The target was a Bacteroidota toxin of the RelE/ParE family, part of a type II toxin-antitoxin system; the sequence may represent only one domain.

Target sequence: MVNSRIVKVKRQFDEQGREIVAYIRQKSEQNSQKFIYEVDKVTDQIKQTPKAFPQELNLPSKYNWYRFAIVMKSWKIVFKVTDKYLVFLSIVYAGRHPREVVKLRTSDYS

Starting nanobody (VHH): QVQLQESGGGLVQPGGSLTLSCAASGYTFDIFSMGWFRQAPGKENEGVAAIDVDFGTTTYADSVKGRFTISRDNAKDTVYLRMNSLKPEDTAIYYCASDVNGRDFLEGWDYWGQGTQVTVSS

Predicted starting complex, target first:
């Protein structure tokens, strides 16, 4: 199957990924590198067969656009797939709402 | 082929109100985030308001919070910017933008209108 979708990455997905890496790195550099590797592997799988992933029921969907994938049992990637686009929306701790901003450290974001 | 057409600009006195409209065509409107940007003479383009399609959240520049409201009407493929309590500092060319990925003013926006002039004269 030819992949014809335009791939986009919402800025918060990148921000959330960097915050998770920093959180894991505080405890283990090796596990932070494994997290990066596993995210890359799962996002590649999503790009190849996005509609094989389950629907994300916590987001409104008129056409079942929103889906998710689990990384290392602990993290959830939420993405949108349409005929023309594949958009990576968020990566959060599994069990949190996809709209949540992941705050994994004590900090002042303002 | 995506096209965005702004309307509703004009001349208004300080303290007045205007509503800008942006009509979209050439794509499925309800998969796109929409935003308003402005550029005053001699200044860089700045974000004014944005509405995220995926999360339904809105973002406003600090200078317009409480005075401006972004909204969208998916039945009309149209986004609006209601501007109240206008100030001379709001004088600018206002641009509509859309993007399947847009959320705020820090992300890239793929599609842009040609702009509409808003002039607030004392």
């Amino acid at each position: 199957m030819v992949n014809s979708r335009i791939v986009k990455v919402k800025r918060q997905f990148d921000e959330q990924g960097r915050e998770i890496v920093a959180y894991i790195r505080q405890k283990s550099e090796q596990n932070s590198q494994k997290f990066i590797y596993e995210v890359d592997k799962v996002t590649d799988q999503i790009k190849q067969t996005p509609k094989a992933f389950p629907q994300e029921l916590n987001l409104p969907s008129k056409y079942n656009w929103y889906r998710f994938a689990i990384v290392m049992k602990s993290w959830k990637i939420v993405f949108k797939v349409t005929d023309k686009y594949l958009v990576f929306l968020s990566i959060v701790y599994a069990g949190r709402h996809p709209r949540e901003v992941v705050k994994l450290r004590t900090s002042d974001y303002s | 082929q995506v096209q965005l057409q702004e309307s509703g600009g004009g001349l208004v006195q300080p303290g007045g109100s205007l509503t800008l409209s942006c009509a979209a065509s050439g794509y499925t409107f309800d998969i796109f985030s929409m935003g308003w940007f402005r550029q005053a003479p001699g200044k860089e383009n700045e974000g004014v308001a944005a509405i995220d399609v995926d999360f339904g959240t809105t973002t406003y520049a600090d200078s317009v919070k409480g005075r401006f409201t972004i909204s969208r009407d998916n039945a009309k493929d149209t986004v609006y910017l209601r501007m109240n309590s206008l100030k001379p500092e709001d004088t600018a060319i206002y641009y509509c933008a859309s993007d399947v990925n847009g959320r705020d003013f820090l992300e890239g926006w793929d599609y842009w209108g040609q702009g509409t002039q808003v002039t607030v004269s004392s």

The site comprised target strands bearing Lys8, Tyr66, Lys80, Tyr85, Val87 and Leu89, loops bearing Lys10, Leu59 and Trp65, and the helical Arg11 and Gln12. Numbering is sequential along each chain, not by an antibody scheme.

All structures and binding changes came from a structure prediction model's assessment of each interface, not from experiment. Each trial edited the nanobody and was compared with the incumbent, the best design so far.

## Trial 1

Asp54Glu (CDR2) with Leu106Ala (CDR3) was predicted to diminish binding greatly. No reliable complex emerged. Asp54 had formed salt bridges with target Lys10 and Lys80 and a hydrogen bond with Tyr66, while Leu106 had rested against target Arg11. Glutamate keeps the charge but reaches farther, and alanine offers less surface; either could have been responsible.

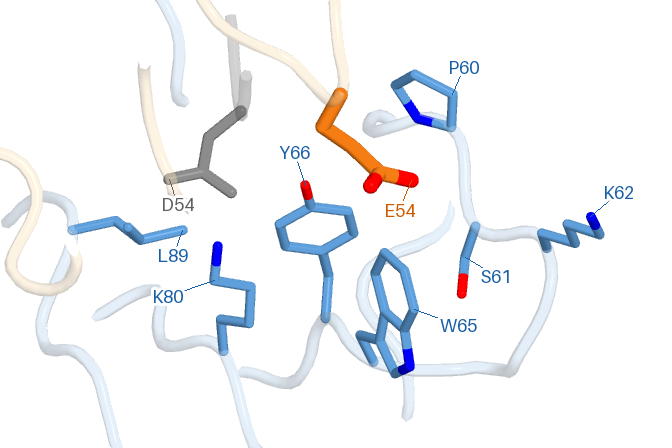
Asp54Glu on the earlier pose near target Tyr66 and Lys80, with the old side chain gray, the new orange and target residues blue. Dashes in these pictures mark polar contacts in a single prediction; the text counts only contacts that most of the models share.

## Trial 2

Asp104Asn and Glu107Thr, both in CDR3, made the nanobody far less likely to bind, by the model. Asp104 had paired with target Arg11, and Glu107 had hydrogen-bonded to that arginine's backbone. Removing both negative charges beside it plausibly explained the lack of a dependable pose.

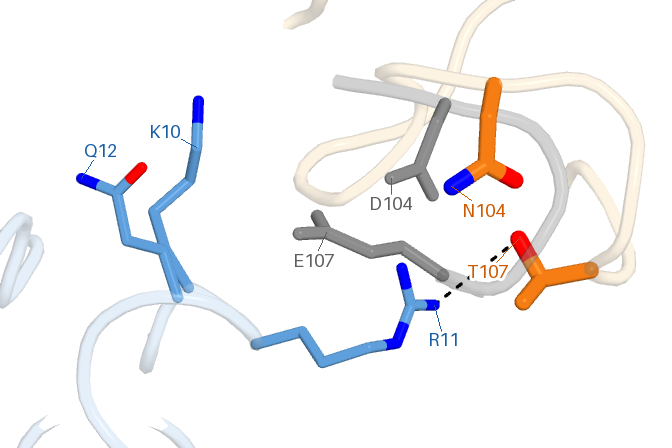
Asp104Asn and Glu107Thr with target Lys10, Arg11 and Gln12.

## Trial 3

Asp54Ser alone was predicted to diminish binding sharply. The model could not place the variant with confidence. Short, neutral serine cannot form salt bridges with target Lys10 and Lys80, suggesting that the aspartate served as an anchor.

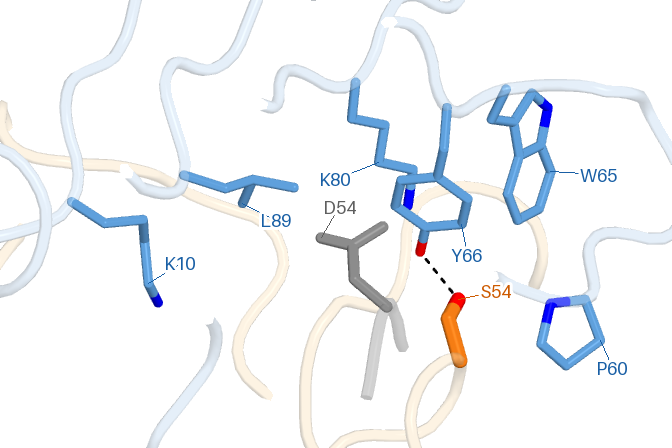
Asp54Ser on the earlier pose, near target Lys10, Tyr66 and Lys80.

## Trial 4

With Tyr111Leu in CDR3, the nanobody was less likely to bind, by the model. Tyr111 had only grazed target Tyr85, and leucine made no consistent contact. The pose shifted, bringing binder Phe55 against target Pro98, so the tyrosine may have mattered indirectly by supporting the loop.

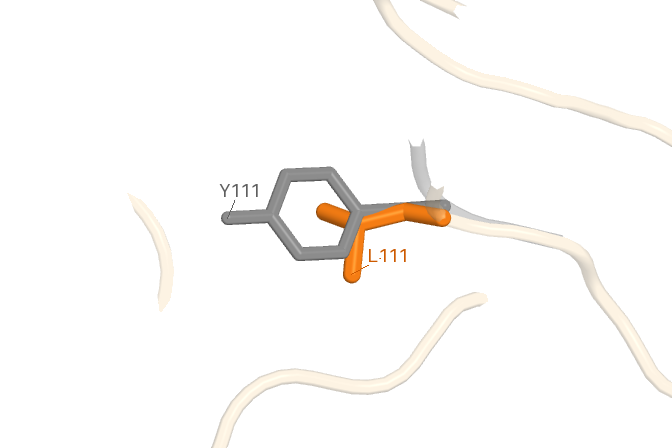
Tyr111Leu, with the old binder laid onto the new pose and no target residue near enough to draw.

## Trial 5

Phe55Asp in CDR2 was predicted to diminish binding severely. The ring had lain against target Lys10, Gln12, Leu59 and Arg99, whereas the variant had no credible pose. Despite the basic neighbors, a small carboxylate apparently could not replace that broad nonpolar surface.

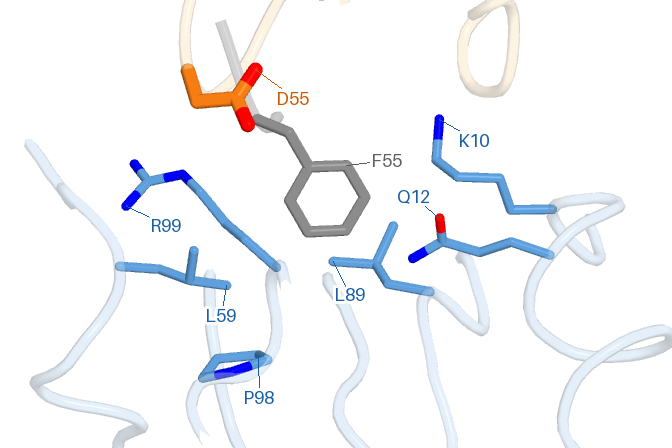
Phe55Asp on the earlier pose, near target Lys10, Gln12, Leu59 and Arg99.

## Trial 6

Val53Asp in CDR2 left the nanobody much less likely to bind, by the model. Its placement became uncertain, although valine had merely brushed target Tyr66 and Lys80. Those contacts did not explain the loss; another acid between binder Asp52 and Asp54 may have disturbed the loop.

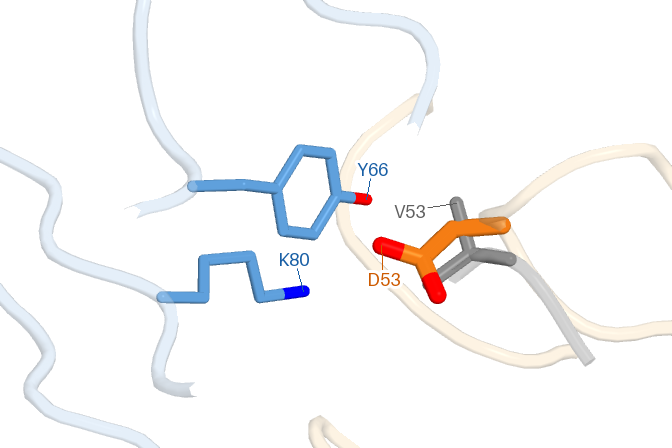
Val53Asp on the earlier pose, beside target Tyr66 and Lys80.

## Trial 7

Asp30Gly in CDR1 was predicted to diminish binding greatly. Aspartate had leaned against target Trp65, and no reliable pose remained without it. Glycine removes the side chain and loosens the backbone, either of which could have mattered.

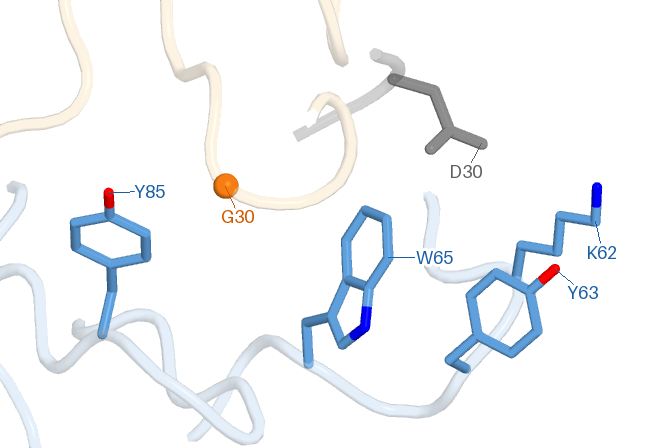
Asp30Gly on the earlier pose, near target Trp65 and Tyr85.

## Trial 8

Combining Asp30His with Asp54Ser made binding far less likely, by the model. No trustworthy complex was obtained. The edits altered the contact with target Trp65 and removed the charge facing Lys10 and Lys80. Since Asp54Ser was already damaging alone, the histidine could not be judged.

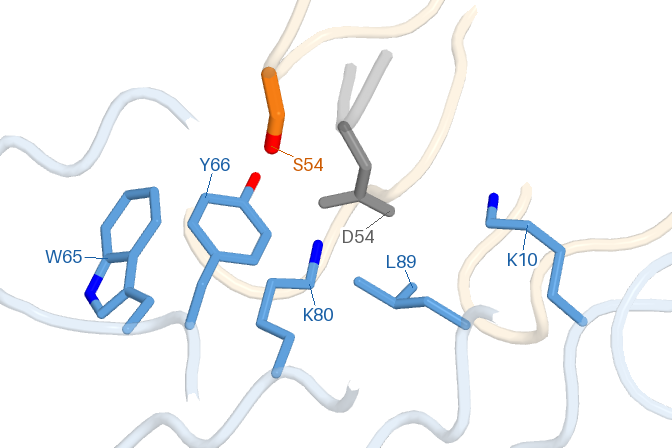
Asp54Ser on the earlier pose, near target Lys10, Trp65 and Lys80.

## Trial 9

Val100Arg in CDR3 was predicted to diminish binding steeply. Valine had nestled against target Lys8, Tyr85 and Val87. The variant's pose was unresolved, probably because a long, positive side chain suited neither this largely nonpolar patch nor the nearby lysines.

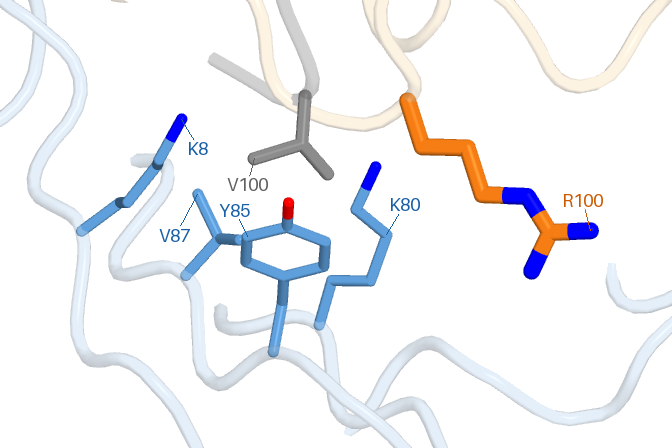
Val100Arg with target Lys8, Lys80, Tyr85 and Val87.

## Trial 10

Phe32Tyr in CDR1 made the nanobody less likely to bind, by the model. Phenylalanine had met target Tyr85, but tyrosine held no stable contact. The pose moved: binder Ile31 lost target Trp65, and its backbone hydrogen bond to target Lys80 passed to binder Asp30. In this background, the added hydroxyl seemed to unsettle CDR1.

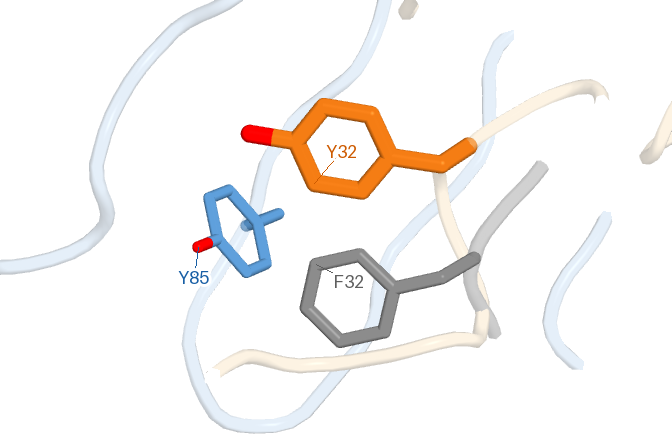
Phe32Tyr beside target Tyr85.

## Trial 11

Asn101Ala in CDR3 was predicted to boost binding greatly, and the variant became the incumbent. Asparagine had contacted target Lys8 and Lys10 and hydrogen-bonded to the backbone of Val9 and Lys10; alanine kept only the Lys8 contact. Elsewhere, binder Phe55 reached target Pro98, and binder Arg103 settled against target Gln12. The contacts did not fully explain the gain, though a smaller residue may have let the loop sit more comfortably.

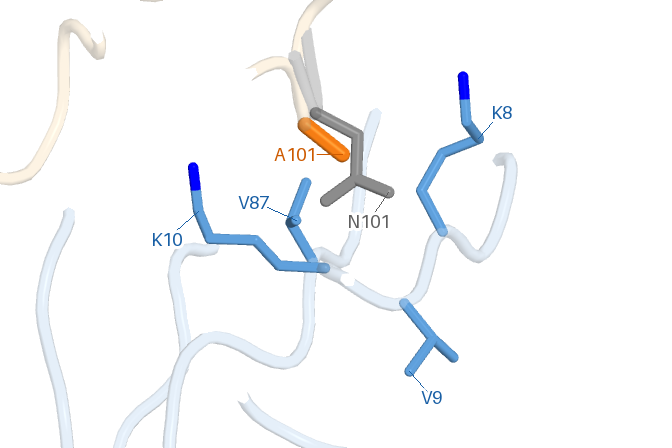
Asn101Ala with target Lys8, Val9, Lys10 and Val87.

## Trial 12

Asp54Asn with Tyr111Phe was predicted to diminish binding heavily. The complex could not be modelled confidently. Asparagine removed the charge facing target Lys10 and Lys80, while phenylalanine lacked the hydroxyl of Tyr111, which in this incumbent hydrogen-bonded to target Tyr85. Trial 3 made the lost charge the likelier cause.

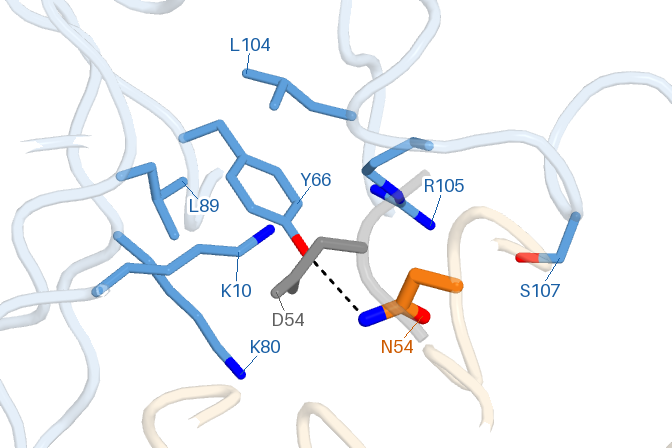
Asp54Asn with target Lys10, Tyr66, Lys80 and Leu89.

## Trial 13

Ile31Val (CDR1) with Asp54Lys rendered the nanobody far less likely to bind, by the model. No convincing pose was found. Valine shortened a side chain that had touched target Trp65 and Thr82, but the more probable cause was a positive charge placed between target Lys10 and Lys80.

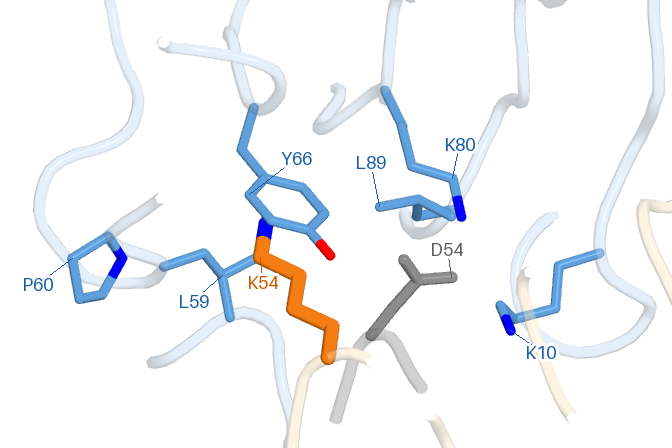
Asp54Lys on the earlier pose, near target Lys10, Tyr66 and Lys80.

## Trial 14

Phe55Gly was predicted to diminish binding drastically. In the incumbent, the ring covered target Lys10, Gln12, Leu59, Leu89, Pro98 and Arg99. Without it the model found no dependable arrangement, again suggesting that this hollow needed a large nonpolar side chain.

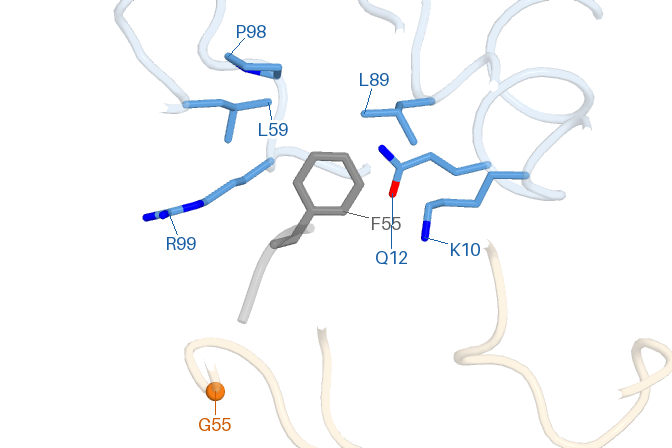
Phe55Gly on the earlier pose, near target Leu59, Leu89 and Pro98.

## Trial 15

Phe55Tyr with Asp99Trp (CDR3) made binding much less likely, by the model. Tyrosine added a hydroxyl near target Leu59 and Leu89, and tryptophan replaced the salt bridge to target Lys8 with a bulky neutral ring. Either could have accounted for the loss of a reliable pose.

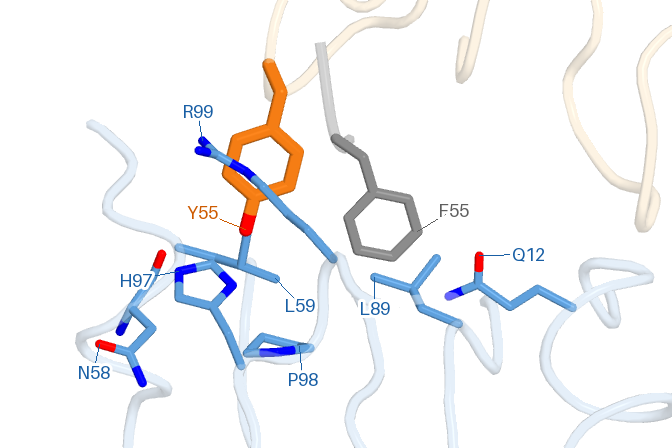
Phe55Tyr on the earlier pose, near target Leu59, Leu89 and Pro98.

## Trial 16

Asp104Glu with Tyr111Ser left predicted binding essentially unchanged, and the incumbent stayed. Glutamate preserved the salt bridge with target Arg11, suggesting that charge mattered more than length. Serine lost the hydrogen bond to target Tyr85, which thus appeared dispensable here. Binder Ala101 traded its contact with target Lys8 for a backbone hydrogen bond to Lys10.

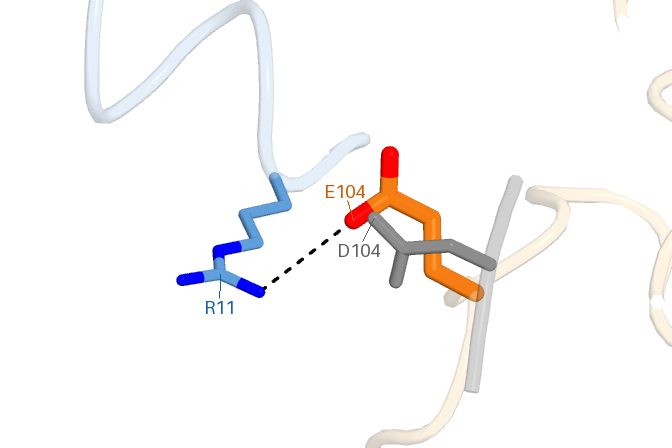
Asp104Glu beside target Arg11.

## Trial 17

Phe32Tyr, now alongside Ala101, left the nanobody about as likely to bind, by the model, and was not retained. Unlike in trial 10, tyrosine kept the ring's contact with target Tyr85. Tolerance of the hydroxyl apparently depended on the rest of the interface.

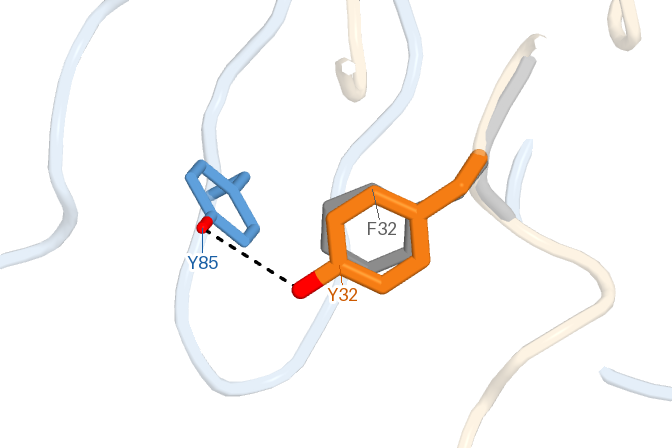
Phe32Tyr with target Tyr85.

## Trial 18

Arg103Gly with Leu106Gly, both in CDR3, was predicted to boost binding, and both edits were carried forward. Arg103 had touched target Gln12 and paired with Glu15, but also lay near the like-charged Arg11; glycine made no lasting contact. Gly106 only skimmed target Arg11, against which leucine had rested. Relief of repulsion or a more flexible loop may have outweighed the lost contacts, but neither edit could be credited alone.

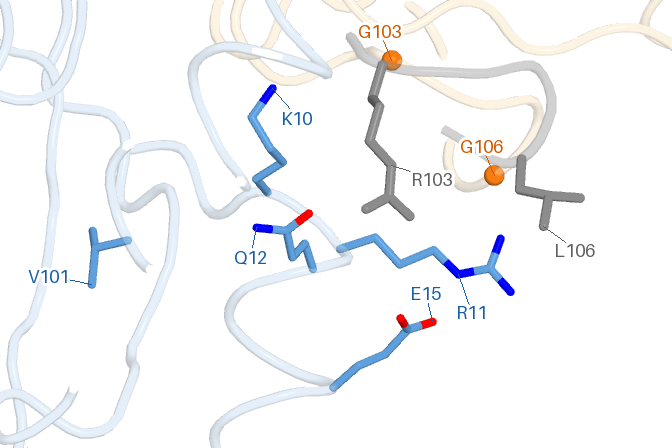
Arg103Gly and Leu106Gly with target Arg11, Gln12 and Glu15.

## Trial 19

Asp30Met was predicted to diminish binding greatly. Although methionine can pack well against aromatic rings such as target Trp65, no secure pose resulted. Together with Asp30Gly, this suggested that aspartate contributed charge or loop shape beyond its modest contact.

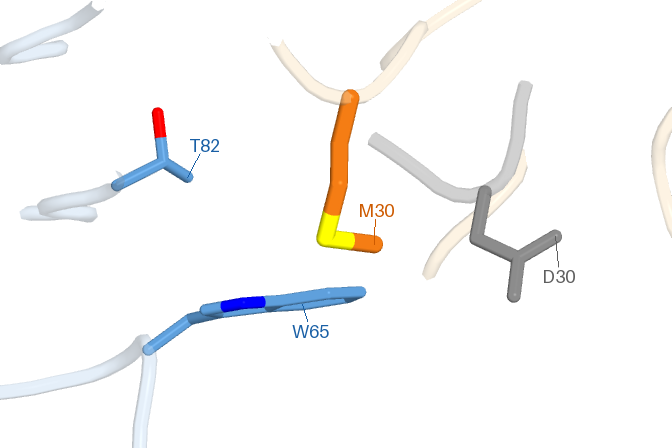
Asp30Met on the earlier pose, near target Trp65 and Thr82.

## Final design and target preferences

The best design carried Asn101Ala, Arg103Gly and Leu106Gly. By the model, it was far more likely to bind than the start, and its interface was confidently predicted.

Final sequence: QVQLQESGGGLVQPGGSLTLSCAASGYTFDIFSMGWFRQAPGKENEGVAAIDVDFGTTTYADSVKGRFTISRDNAKDTVYLRMNSLKPEDTAIYYCASDVAGGDFGEGWDYWGQGTQVTVSS

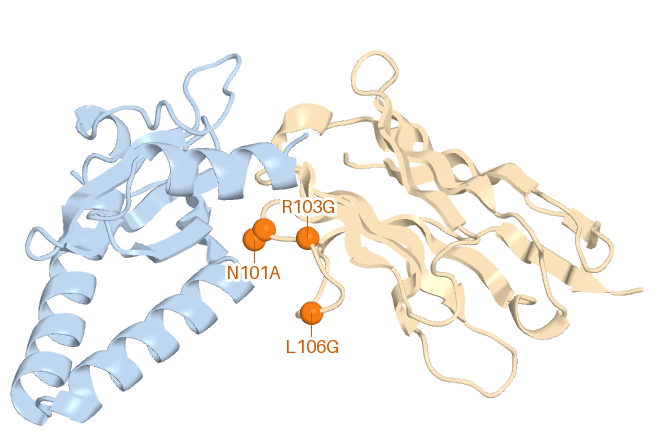
The final complex, with the target pale blue, the binder pale orange and side chains differing from the start as orange spheres.

The predictions favored acidic residues facing the target's basic ones. Binder Asp54 bridged target Lys10 and Lys80, and every variant replacing it fared far worse, though only serine was tested alone. Binder Asp52 also paired with target Lys10, Asp99 and Asp110 with Lys8, and either aspartate or glutamate at 104 with Arg11. Nonpolar contact was favored from binder Phe55 against target Leu59 and Leu89, and from Val100 against target Tyr85 and Val87. In CDR1, Asp30 and Ile31 lay against target Trp65, with an aromatic ring at 32 beside target Tyr85.

Small residues were favored in CDR3, namely alanine at 101 and glycines jointly at 103 and 106, even at the cost of contacts. The predictions argued against adding positive charge near the target's lysines, removing the ring at binder position 55, replacing Asp30, or adding acid at 53 or 55 merely because the site was basic.